# Editing a helical minibinder against a DUF6950 protein

A tryptophan, with its broad aromatic ring, is the landmark of this site on a DUF6950 domain-containing protein from Alphaproteobacteria. Around it lie hydrophobic side chains, several glutamates and a loop bearing a cysteine. Every effect on binding described here, like every structure, is computed rather than measured.

Target sequence: MTPFDAALAAMEHPWRWGTHDCCASACSAFALLRGVDPMLPLRGCYASANEASELIEAWGGWESMTEILGAMAGLRPCAGGAGAIGLHRGGRSHSLVFGIGAGLWAGKSLRGMEVVKTVERAWI

Starting binder, 94 residues: MTIEEVEQEIEETKESIAITKRAIKNLKVVIENMKKFFKRRAKRLNHSPGEIKESEQKVEGLKVGLENLKVRLVELKELKVELEQIHKEMEEAM

That tryptophan is the target's W59, met at the outset by V30 on the binder's first helix and L69 on its second. Each mutant is compared with the parent sequence, meaning the best design so far. Substitutions are always in the binder.

## E15N and N26S

On the first helix, E15 grazes the target's P77 and N26 rests against its I68. Shortening both is predicted to be very damaging. No reliable binding pose emerges, so the loss cannot be traced to either substitution.

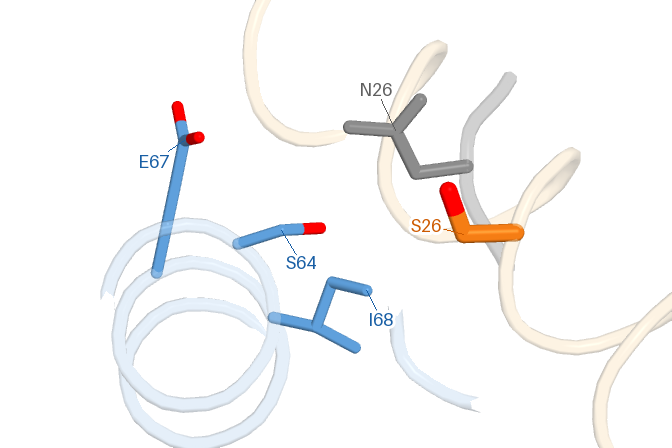
N26S near target S64, E67 and I68, with the old side chain in gray, the new one in orange and target residues in blue. Only one of the repeated predictions is pictured each time, with dashes for its possible hydrogen bonds; the text counts only contacts that most of the models share.

## N26E and M34I

This mutant puts a charge at N26, beside target I68, and a branched side chain at M34, which lies against target L55. The modelled interaction gets much weaker, and the binder's placement becomes uncertain. Glutamate may be repelled by the target's nearby E67, or isoleucine may lack methionine's flexible reach.

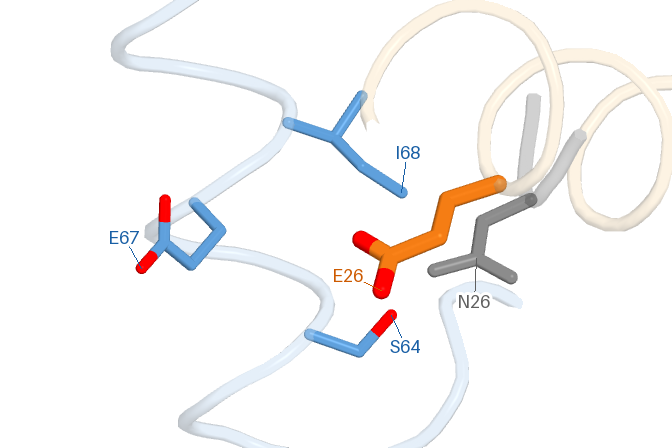
N26E with target S64, E67 and I68.

## E12Y and A23I

Both positions are on the first helix, where E12 forms a salt bridge with target R76 and A23 brushes target I68 and A71. The pair is predicted to be tolerated, with no clear gain. Y12 hydrogen-bonds to R76 and I23 presses against target E67 and A71, but binder I19, R22 and L27 lose packing contacts. Gains and losses seem to cancel, and the parent stays.

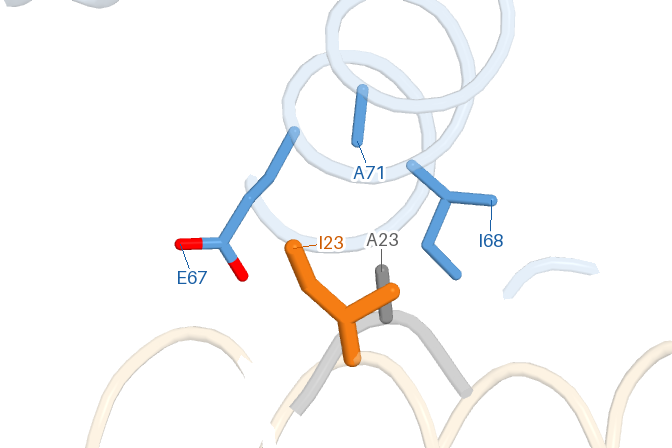
A23I with target E67, I68 and A71.

## L76F

The binder's L76, on the second helix, nestles against target A71 and M72. With phenylalanine there, the modelled interaction gets weaker. The mutant has no dependable pose, but a rigid ring may simply be too large for a spot that suits leucine.

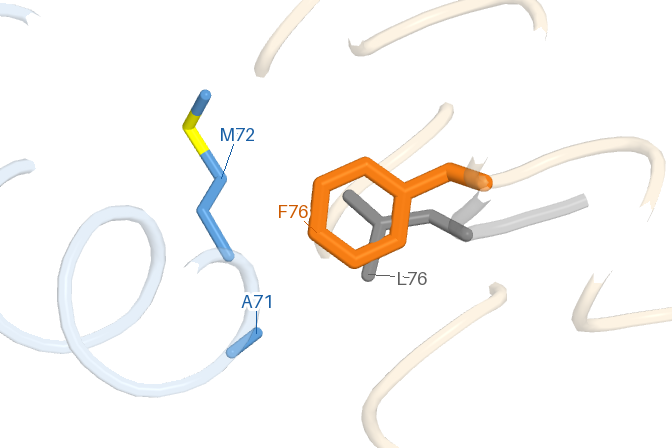
L76F with target A71 and M72.

## N33Y and R41W

Two polar residues on the first helix become aromatic. N33 touches target A58 and hydrogen-bonds to its backbone, while R41 lies along target E51 and forms a salt bridge with it. The combination is predicted to be severely damaging, and no convincing complex forms. Tryptophan cannot replace the charge pairing, and tyrosine may crowd A58; either could be responsible.

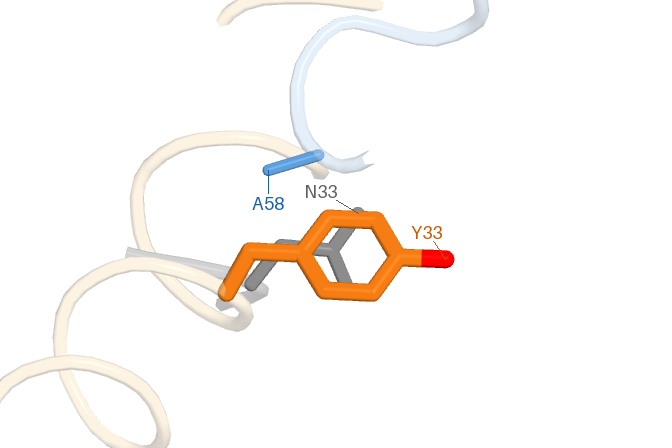
N33Y near target A58, with the mutant laid onto the earlier design's pose.

## F37Y and E56K

F37, on the first helix, leans on target E54 and L55, while E56, on the second, has no lasting target contact. With both substitutions, the modelled interaction gets much stronger, and this mutant becomes the parent sequence.

Y37 keeps the ring's packing and adds a hydrogen bond to the backbone of target C45. Binder F38 now meets C45 too, and binder R41 bonds to the backbone of target G44 and C45, although the salt bridge from binder E12 to target R76 goes. Closer engagement of the loop may explain the gain. K56 makes no steady contact, but it could help by making the binder more positive opposite an acidic site, so neither substitution can take the credit alone.

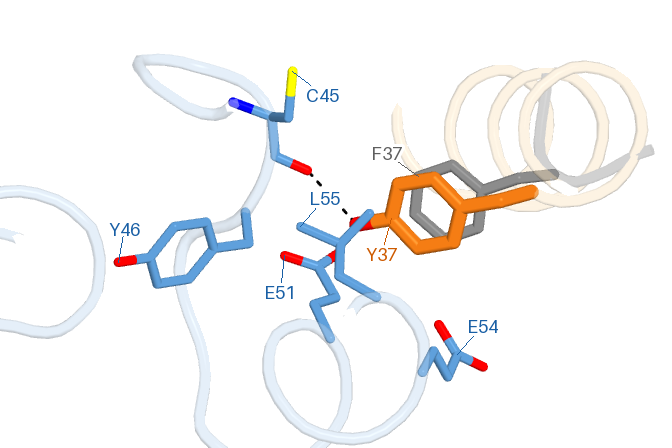
F37Y with target C45, Y46, E51, E54 and L55.

## S16D

In the new parent, S16 on the first helix hydrogen-bonds to target R76. Aspartate here is predicted to be highly damaging. Despite its complementary charge, D16 holds no steady contact with the arginine or any other target residue. Binder L27, F38 and R41 each lose a contact as well, suggesting a disturbance that spreads along the helix.

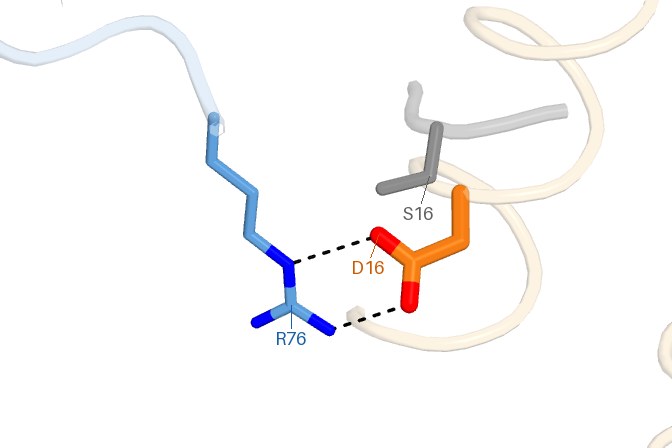
S16D with target R76.

## Q8K

Q8 sits early in the first helix and has no persistent contact with the target. The modelled interaction is about the same with lysine, which also stays out of the interface. The parent is kept.

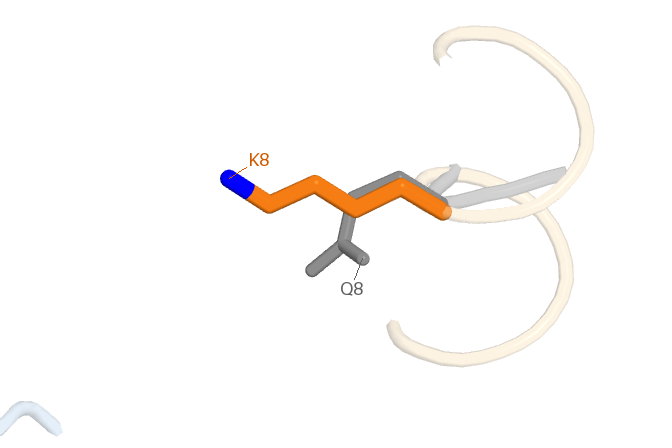
Q8K, with no target residue close enough to be drawn.

## E78K

This substitution reverses the charge of E78, a second-helix residue that does not engage the target. It is predicted to be tolerated, without earning a place in the parent. K78 finds no partner either, so extra positive charge apparently does not help just anywhere.

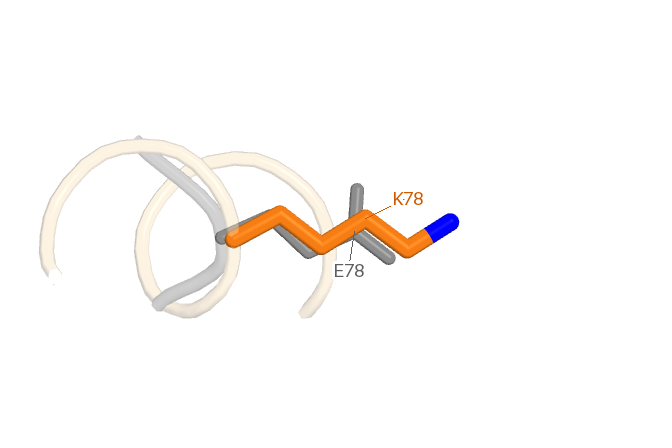
E78K, with no target residue near enough to show.

## L45H

The binder's L45 lies late in the first helix, with no stable target contact. Histidine in its place is predicted to be highly advantageous, and joins F37Y and E56K in the parent sequence.

H45 hydrogen-bonds to target E51, offering the carboxylate a polar partner as leucine cannot. On the second helix, binder K58 now bonds to the backbone of target L40 and R43 and lies against target C45, while binder R41 loses its bond to target G44. The benefit probably reflects both the direct bond and this resettling around the loop.

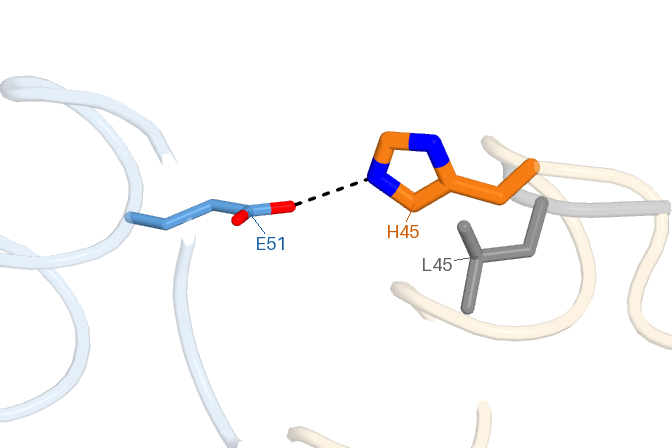
L45H with target E51.

## L27Y

L27, in the middle of the first helix, fits against target I68 and M72. Tyrosine makes the modelled interaction far weaker, leaving no trustworthy pose. A larger ring with a polar tip is probably a poor match for this greasy patch.

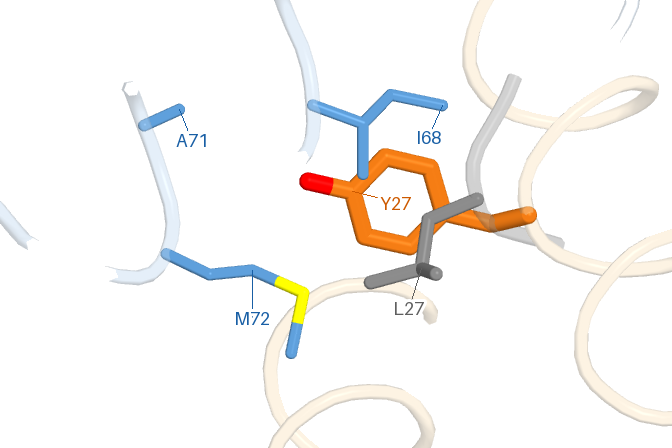
L27Y with target I68, A71 and M72.

## N33T and L69G

Binder N33 still bonds to the backbone of target A58, and L69 on the second helix now covers target A71 and M72. Changing them to threonine and glycine is predicted to be very damaging. The binder adopts a different pose, with T33 touching and hydrogen-bonding to target W59 and G69 making no steady contact. Glycine removes a hydrophobic side chain and tends to loosen helices, making it a plausible cause, though threonine may contribute.

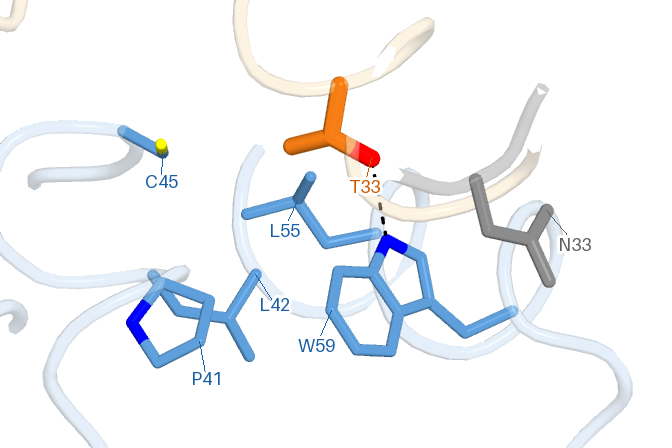
N33T with target P41, L42, C45, L55 and W59, the old binder laid onto the new pose.

## N33W and K58Y

Aromatic rings replace two binder residues that bond to target backbone: N33 at A58, and K58 at L40 and R43. The modelled interaction weakens sharply and the pose shifts. W33 lands on target I68, A71 and M72, while Y58 only skims target E51, E54, L55 and A58. Binder F38, R40 and R41 also lose contacts. Bulk at position 33, loss of the lysine's hold on the loop, or both may displace the binder.

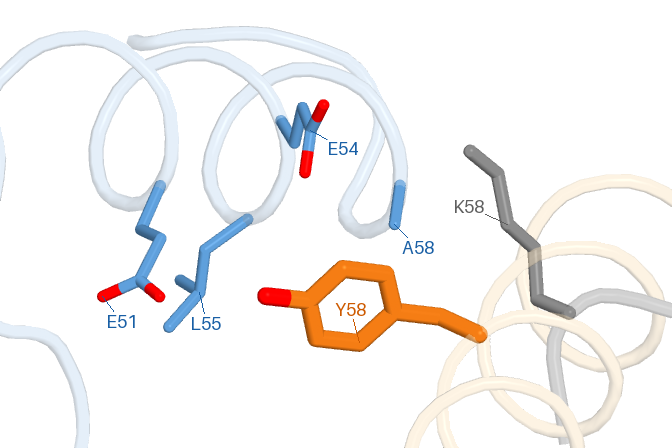
K58Y with target E51, E54, L55 and A58, the old binder laid onto the new pose.

## N26S and Y37F

This mutant shortens N26, next to target I68, and removes the hydroxyl from Y37, which bonds to the backbone of target C45. Together they are predicted to be tolerated, and the parent stands. S26 still reaches I68, although binder A23 no longer does. F37 keeps its contacts with target E54 and L55 but lacks the hydrogen bond.

That bond therefore looks dispensable in this parent. Serine at position 26 is evidently acceptable here too, so the earlier loss with E15N and N26S may reflect E15N or the different background.

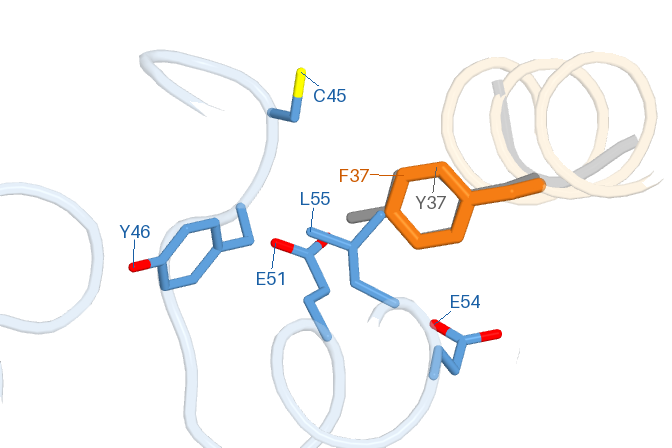
Y37F with target C45, Y46, E51, E54 and L55.

## R41H and K58S

Binder R41 pairs with target E51 and bonds to the backbone of target C45, while binder K58 grips the same loop at L40, R43 and C45. Replacing both is predicted to be severely damaging. In a shifted pose, H41 touches E51 and hydrogen-bonds to target E54, and S58 merely grazes target M72. Binder L62 and L69 lose target W59 and A71, respectively. The shorter side chains probably lack the reach and charge to hold the loop, though their separate effects are unknown.

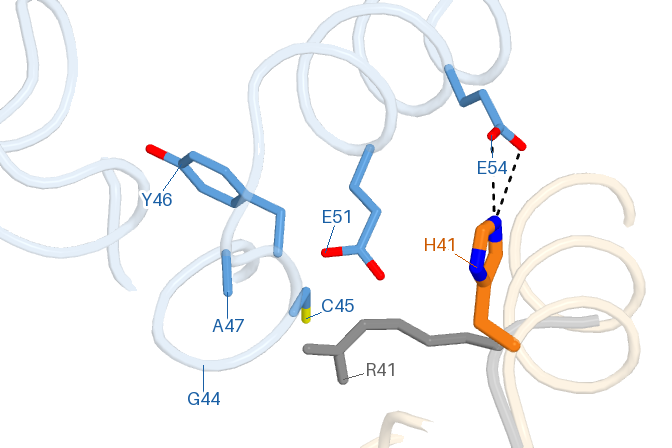
R41H with target G44, C45, Y46, A47, E51 and E54.

## N33S

Here N33, which touches target A58 and bonds to its backbone, is changed alone. The modelled interaction is essentially unchanged, and the parent is retained. S33 keeps the contact without the hydrogen bond, suggesting that a compact fit matters more here than the bond does.

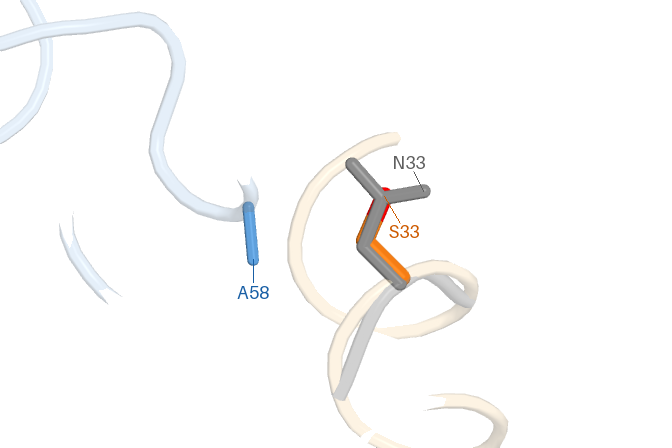
N33S with target A58.

## The best design

The best design carries F37Y, L45H and E56K. Its interface is modelled with confidence, and its predicted binding is much stronger than that of the starting binder.

Final sequence: MTIEEVEQEIEETKESIAITKRAIKNLKVVIENMKKYFKRRAKRHNHSPGEIKESKQKVEGLKVGLENLKVRLVELKELKVELEQIHKEMEEAM

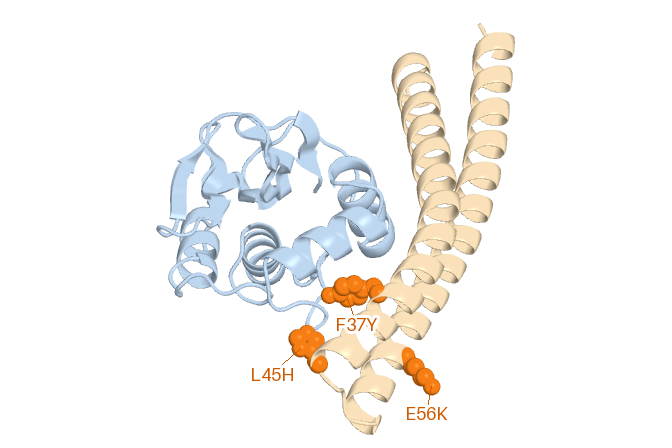
The whole final complex, with the target in pale blue, the binder in pale orange and the side chains that differ from the start as orange spheres.

## What this target wants

The predictions favor a hydrophobic center, with binder L27 and L69 against target I68, A71 and M72, and binder V30, M34 and L62 around target W59. Binder position 37 presents a ring to target E54 and L55, and either tyrosine or phenylalanine appears to serve. Position 33 suits a small polar residue such as asparagine or serine.

Around that center, the models favor positive or hydrogen-bonding side chains. Binder R40, R41, R44 and H45 face target E51 and E54, and binder R22 pairs with target E67. Binder R41 and K58 also reach the backbone of the target's cysteine-bearing loop. L45H is the clearest single predicted gain.

The predictions argue against tyrosine at binder position 27, phenylalanine at 76 and aspartate at 16. More tentatively, since these changes come only in pairs, they disfavor large rings at 33, glycine at 69 and giving up the long basic side chains at 41 and 58.